Mutations in a minibinder against an ArsR family transcriptional regulator

The target was an ArsR family transcriptional regulator from Holophagaceae.

Target sequence: MTSDPLRPLVDTLKALAHPVRLRILALLHAGELCVCEVAEVLGLAPSTVSEHLTGLRRAGLVREWKVGRWVHVALSDEASARPLLEALWPLMAGAEAELSRDRAQAQALRCDPCTPSDCPPSRTFKEPA

Starting binder sequence: PSFEAYIVEYDPDMKEYLRELFDAVMEAGSEEFLKEFERIIELYRKYAAAADDKELSEYKATEINFEGRKLYRKVKRALAQ

Backbone model:
């Protein structure tokens, strides 16, 4: 008895069992953000957000990459993540007021001024239907 | 004070960003914004000092980006008045 084929799913479900991580996933459902923007929306220290994102990345639910000095984050586009994420969205409907405020704040941050060397790449961000 | 008096050579992309932030702060002429900029420079010095620890280095870079973006928005609002 050396392996349990359910262990990877158990680990993924454990990674999801945190309200902050659910808020992050709901934000990223609307589009990619940088870690700084996620931290500002959630009112959390960047280190706290980074720890949550590491947990989500290890679970295969998000991906991260750098463009210049910006760390961008988005939902994983792996086929293995899609069924779980699609099941997740309707389960969060009871929190839509909070999640809608998070998305509105993220949109406002994307419209803020930036220095020429600091302007992030063009990104899509929109309210989910 | 000049930007060169604050900066340590380490990360050219971050240095370019911090120079643009410094120029905006000096244009605004606010002692409070300059003090905020100086705190960000202390984070940058810690970032440069963490070069051998990748996890700490990434954490410090993210913190600089977070604080710098917030300061820049305050400065641009002040300059728009």
């Amino acid at each position: 008895m050396t392996s349990d084929p359910l262990r990877p799913l158990v680990d993924t479900l454990k990674a999801l069992a945190h309200p902050v991580r659910l808020r992050i996933l709901a934000l990223l459902h609307a589009g990619e953000l940088c870690v700084c923007e996620v931290a500002e929306v959630l009112g959390l220290a960047p280190s706290t957000v980074s720890e949550h994102l590491t947990g989500l990345r290890r679970a295969g639910l998000v991906r991260e990459w750098k463009v210049g000095r910006w760390v961008h984050v988005a939902l994983s586009d792996e086929a293995s993540a899609r069924p779980l994420l699609e099941a997740l969205w309707p389960l969060m409907a009871g929190a839509e007021a909070e999640l809608s405020r998070d998305r509105a704040q993220a949109q406002a941050l994307r419209c803020d001024p930036c220095t020429p060397s600091d302007c992030p790449p063009s990104r899509t961000f929109k309210e989910p239907a | 004070p000049s930007f060169e008096a604050y900066i340590v050579e380490y990360d050219p992309d971050m240095k370019e960003y911090l120079r643009e932030l410094f120029d905006a702060v000096m244009e605004a002429g606010s002692e409070e914004f300059l003090k905020e900029f100086e705190r960000i420079i202390e984070l940058y010095r810690k970032y440069a000092a963490a070069a051998d620890d990748k996890e700490l280095s990434e954490y410090k870079a993210t913190e600089i980006n977070f604080e710098g973006r917030k300061l820049y928005r305050k400065v641009k609002r002040a300059l728009a008045q």

All structures were modelled rather than measured, so every effect on binding is a prediction.

(1) The first candidate carried R73→M in helix 3 of the starting binder, the initial template. R73 had formed salt bridges with target E40 and D112. The mutation was predicted to disfavor binding, and the template was kept. The candidate could not be placed reliably on the target, probably because uncharged methionine could not pair with these acidic residues.

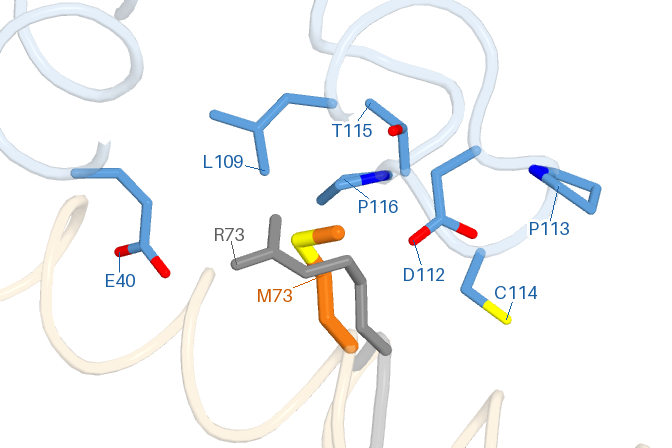
Binder R73→M near target E40 and D112, with the old side chain in gray, the new one in orange and target residues in blue. Here and below, any dashes link polar atoms that lie close in one sampled model; the text goes by what most predictions agree on, which may be fewer bonds.

(2) F66→R replaced a helix 3 phenylalanine that lay against target C36, A39, E40 and P46. The variant was predicted to bind worse and was set aside. No dependable binding mode emerged, which suggests that a flexible, charged side chain suited this largely nonpolar patch poorly, despite the nearby glutamate.

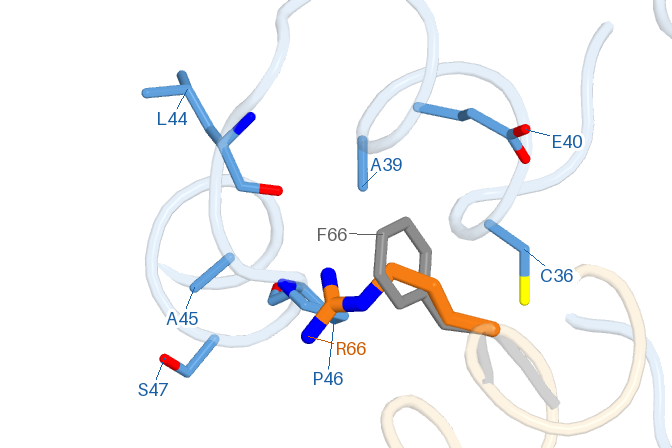
Binder F66→R, overlaid on the template's pose, with target C36, A39, E40 and P46.

(3) K76→R exchanged one basic residue for another late in helix 3, where the lysine touched target P113. The computed effect was neutral, and the template stood. The arginine met target C114 instead, while other contacts were both gained and lost. Either long, positive side chain appeared acceptable here.

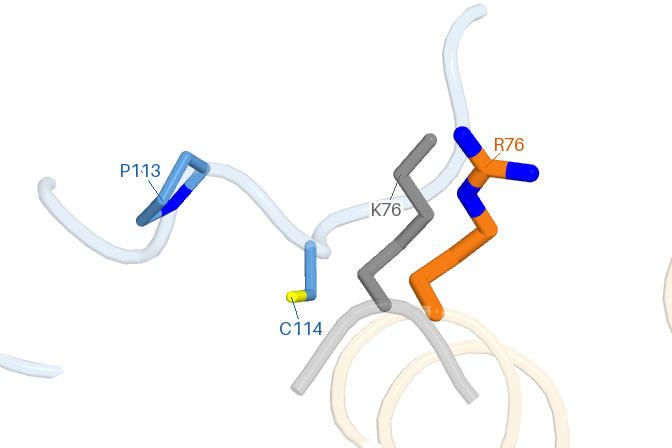
Binder K76→R with target P113 and C114.

(4) F66→W enlarged the aromatic ring resting on target C36, A39, E40 and P46. The mutation was predicted to weaken binding and was not kept. As with arginine, the complex could not be modelled with confidence. Aromatic character alone seemed insufficient, and the patch may need the size and shape of phenylalanine.

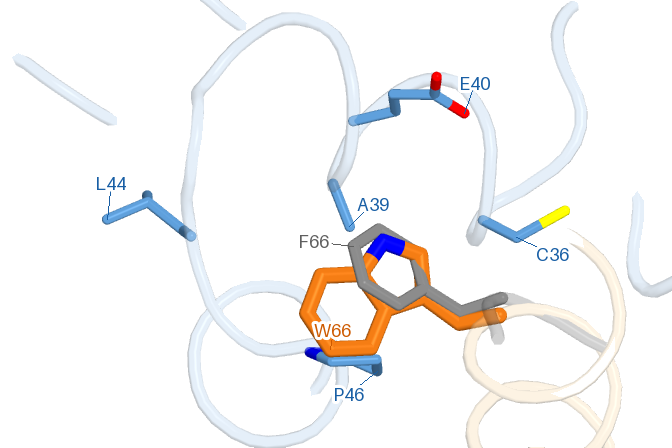
Binder F66→W with target C36, A39, E40 and P46.

(5) N65→V altered a helix 3 asparagine that touched target C36 and hydrogen-bonded to target R69, including its backbone. The variant bound worse in the prediction, so N65 stayed. Its placement on the target was uncertain. A valine side chain cannot form hydrogen bonds, and their loss was the likely cost.

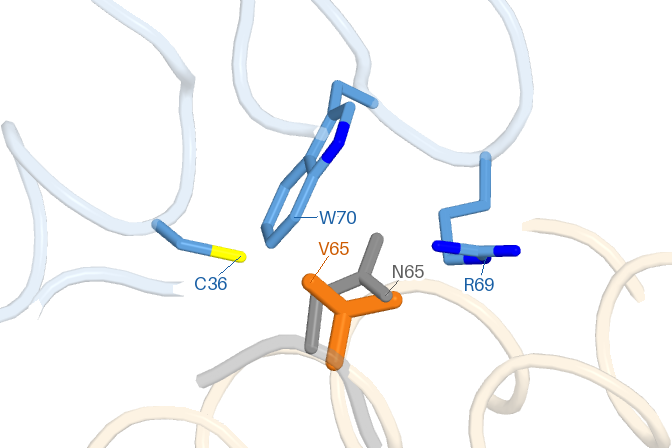
Binder N65→V with target C36, R69 and W70.

(6) E58→N put a shorter, neutral amide in place of a helix 3 glutamate that had no persistent target contact. The predicted effect was strongly favorable, and this candidate became the template. N58 rested against V71 on a target strand. Binder E55 gained a salt bridge to target R57, and binder Y59 and T62 reached target P46 and C36, respectively, although binder Y17 lost target D118. Removing length and charge may have let this stretch of helix 3 seat more closely.

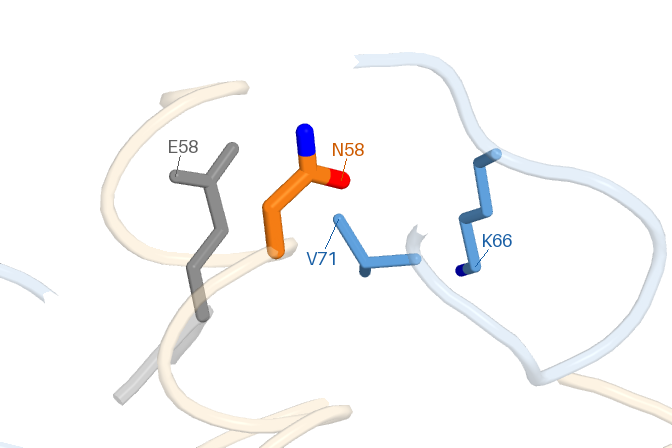
Binder E58→N with target K66 and V71.

(7) E20→F introduced an aromatic ring in helix 1, where the template's glutamate only grazed target P116. The mutation had a neutral influence on predicted binding and was not adopted. Phenylalanine likewise only brushed that proline, apparently burying too little surface to matter.

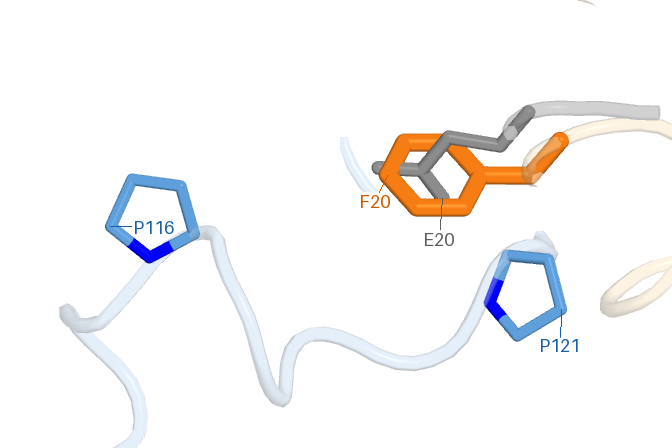
Binder E20→F with target P116 and P121.

(8) Y17→I replaced a helix 1 tyrosine that lay against target R69 and P116. The variant was predicted to bind far worse, and the tyrosine was retained. No reliable complex was obtained. The shorter, branched isoleucine probably could not reproduce the flat face that a ring offers to arginine and proline.

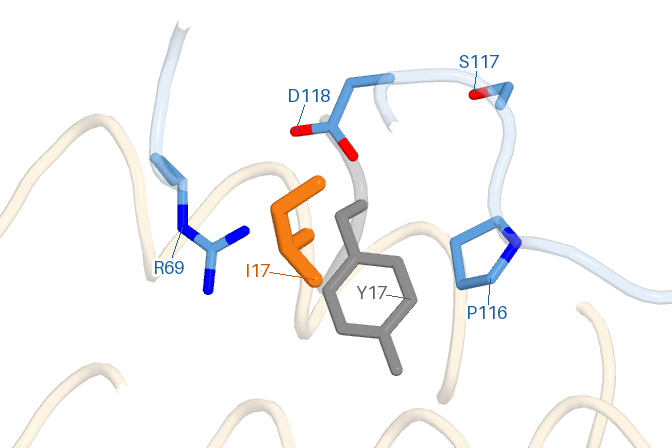
Binder Y17→I with target R69, P116, S117 and D118.

(9) Y17→N substituted a small polar residue for the same ring beside target R69 and P116. The computed effect was strongly unfavorable, leaving the template unchanged. This candidate also lacked a well-defined placement. Taken with isoleucine, it suggested that neither hydrophobicity nor hydrogen bonding alone could replace the reach and ring of tyrosine.

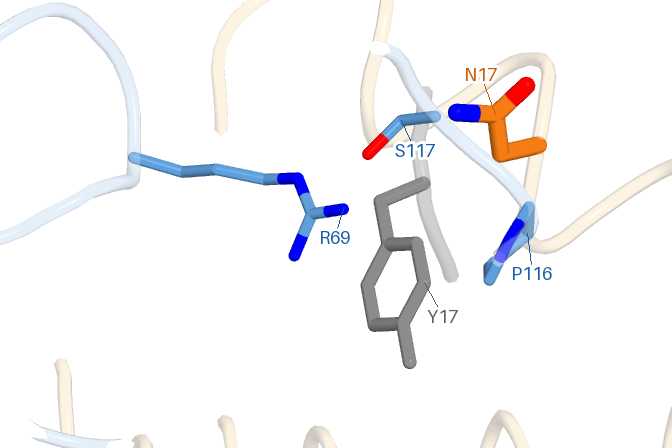
Binder Y17→N, overlaid on the template's pose, with target R69, P116 and S117.

(10) R69→F changed the binder's own R69, in helix 3, which formed a salt bridge with target E40 and leaned on target W70. The mutation was predicted to disfavor binding strongly and was dropped. Phenylalanine touched target E40, W70, L109, T115 and P116, but could not pair with the glutamate's charge. Among other shifts, binder E20 approached the like-charged target D118, binder E55 lost its salt bridge to target R57, and binder Y47 lost a hydrogen bond to target K66. Broader packing apparently did not repay the lost polar interactions.

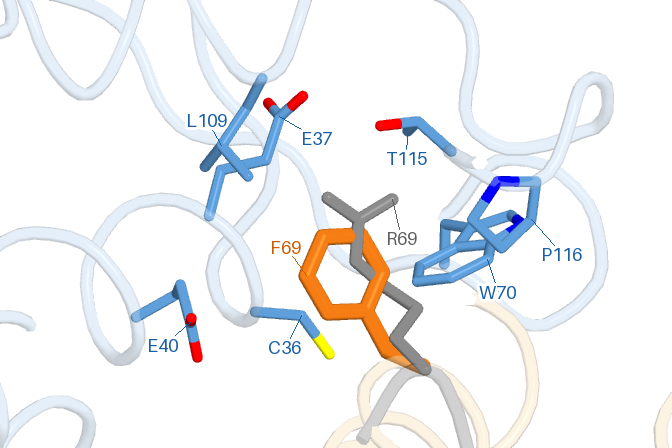
Binder R69→F with target E40, W70, L109, T115 and P116.

(11) E20→L placed an aliphatic side chain where the binder's glutamate skimmed target P116. The variant was expected to bind about as well as the template, which was kept. Leucine made no lasting target contact. Together with phenylalanine, it suggested that this position contributed little in this template.

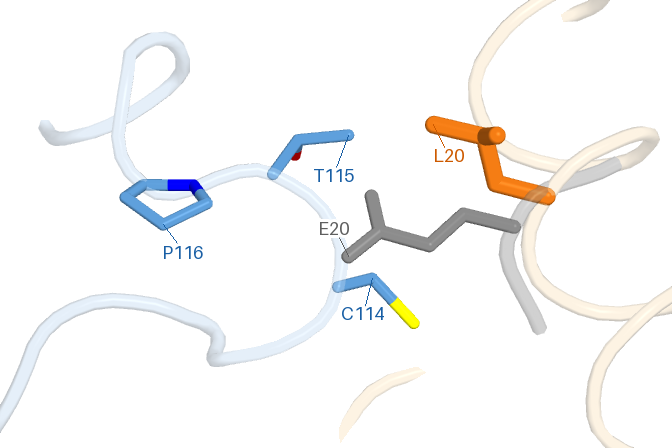
Binder E20→L with target C114, T115 and P116.

(12) Y72→M replaced a helix 3 tyrosine lying across target loop residues C114, T115 and P116. The prediction was favorable, and the mutation joined E58→N in the template. Of those residues methionine touched only T115, while binder Y17 regained target D118. A slimmer, flexible side chain may have accommodated the loop more easily, though the contacts alone did not explain the gain.

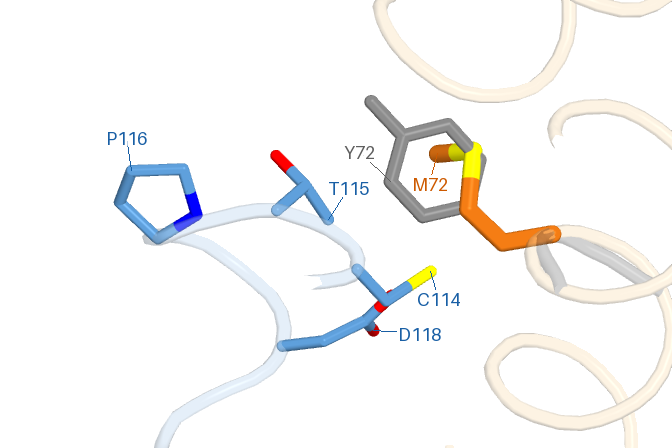
Binder Y72→M with target C114, T115, P116 and D118.

(13) A61→I enlarged a helix 3 alanine that made only glancing contact with target K66 and R69. The mutation had a neutral influence on modelled binding and was not carried forward. Isoleucine pressed against target K66, W70 and V71, but binder Y47 lost its hydrogen bond to target K66, and binder Y17 parted from target D118. The gains and losses plausibly cancelled.

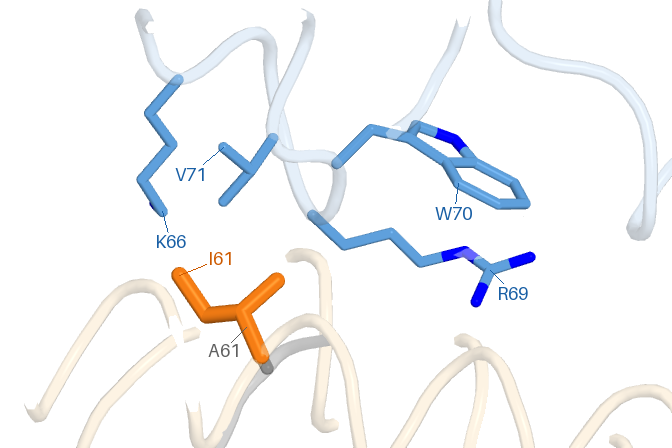
Binder A61→I with target K66, R69, W70 and V71.

(14) E55→Q removed the charge from the helix 3 glutamate paired with target R57. The variant was predicted to bind far worse, so E55 was retained. Glutamine held no stable target contact, and the interface rearranged: among other changes, binder E20 and Y47 lost hydrogen bonds to target S117 and K66, respectively, while binder R77 paired with target D112. Because glutamine is close to glutamate in size, the negative charge was probably what mattered.

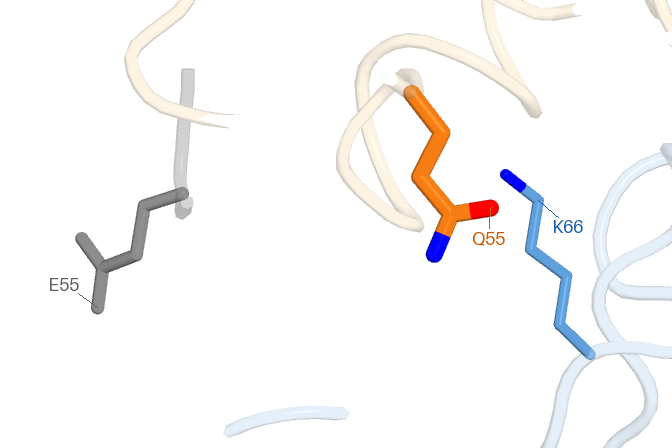
Binder E55→Q with target K66, the template binder overlaid on the candidate's pose.

(15) Y59→L put a smaller hydrophobic residue in helix 3, where tyrosine contacted P46, S47 and S50 on a target helix. The computed effect was favorable, and this candidate became the template. Leucine kept target P46 and S47 but not S50, and binder E63 now also reached that proline. A more compact nonpolar group may have fitted this surface more snugly.

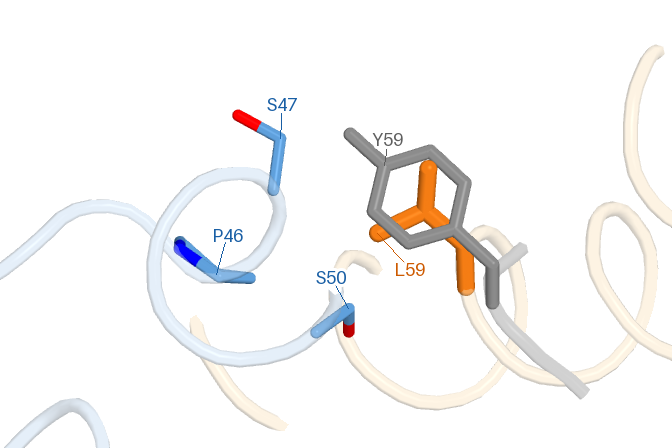
Binder Y59→L with target P46, S47 and S50.

(16) L59→Q exchanged that leucine, seated on target P46 and S47, for a polar residue of similar size. The mutation was predicted to disfavor binding, and leucine stayed. Glutamine made only marginal contact with target S47 and S50 and no longer met P46, suggesting that nonpolar packing on the proline was useful.

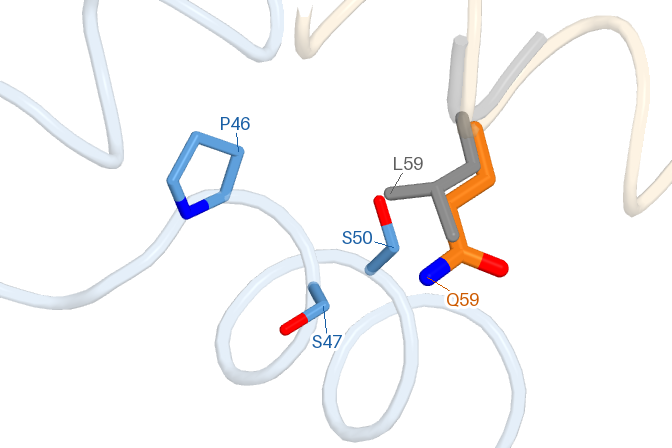
Binder L59→Q with target P46, S47 and S50.

(17) N58→V placed a branched hydrophobic residue where the binder's asparagine touched target V71. The variant was predicted to bind worse and was not adopted. Valine still touched V71, while binder Y17 lost target S117, so the local contacts offered no clear explanation. The site may prefer a small, neutral polar group, or valine's branching may have suited the helix poorly.

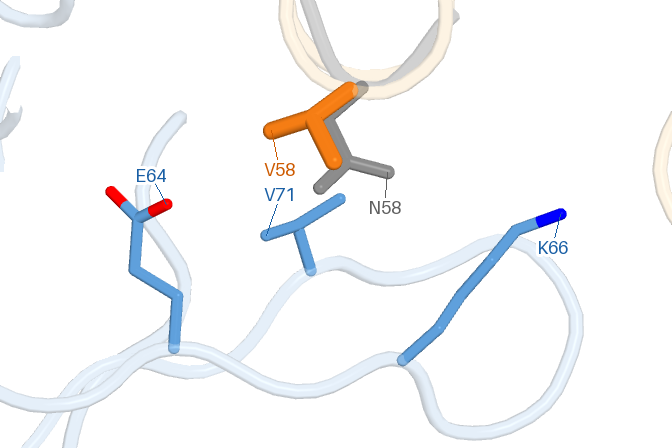
Binder N58→V with target E64, K66 and V71.

The best design overall was candidate 15, which carried E58→N, Y59→L and Y72→M. It was predicted to bind far better than the starting binder, and its interface was modelled with confidence.

Final binder sequence: PSFEAYIVEYDPDMKEYLRELFDAVMEAGSEEFLKEFERIIELYRKYAAAADDKELSNLKATEINFEGRKLMRKVKRALAQ

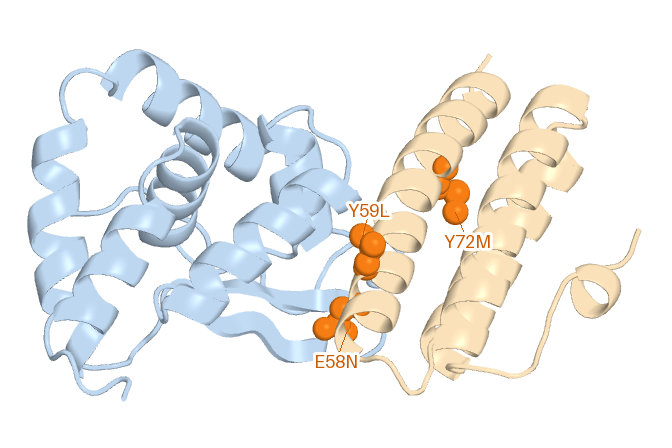
The final complex, with the target in pale blue, the binder in pale orange and the side chains that differ from the start as orange spheres.

The predictions favored an interface carried by binder helix 3, supported by the aromatic Y17 of helix 1 against the target's loops. They favored complementary charges toward both ends of helix 3: an acid at binder position 55 for target R57 and R58, and arginines at binder positions 69 and 73 for target E40. Between these, the preferred binder residues were asparagine at 58 beside target V71, leucine at 59 on target P46 and S47, a hydrogen-bonding asparagine at 65 for target R69, and phenylalanine at 66 on target A39, E40 and P46. Methionine was preferred to tyrosine at binder position 72, whereas the mutations tried at 20, 61 and 76 made little difference. In the binder, the predictions argued against neutralizing the paired charges, removing the ring at 17, enlarging or charging 66, placing glutamine at 59, or trading either asparagine for valine. Extra hydrophobic contact brought no predicted benefit where salt bridges or hydrogen bonds were lost with it.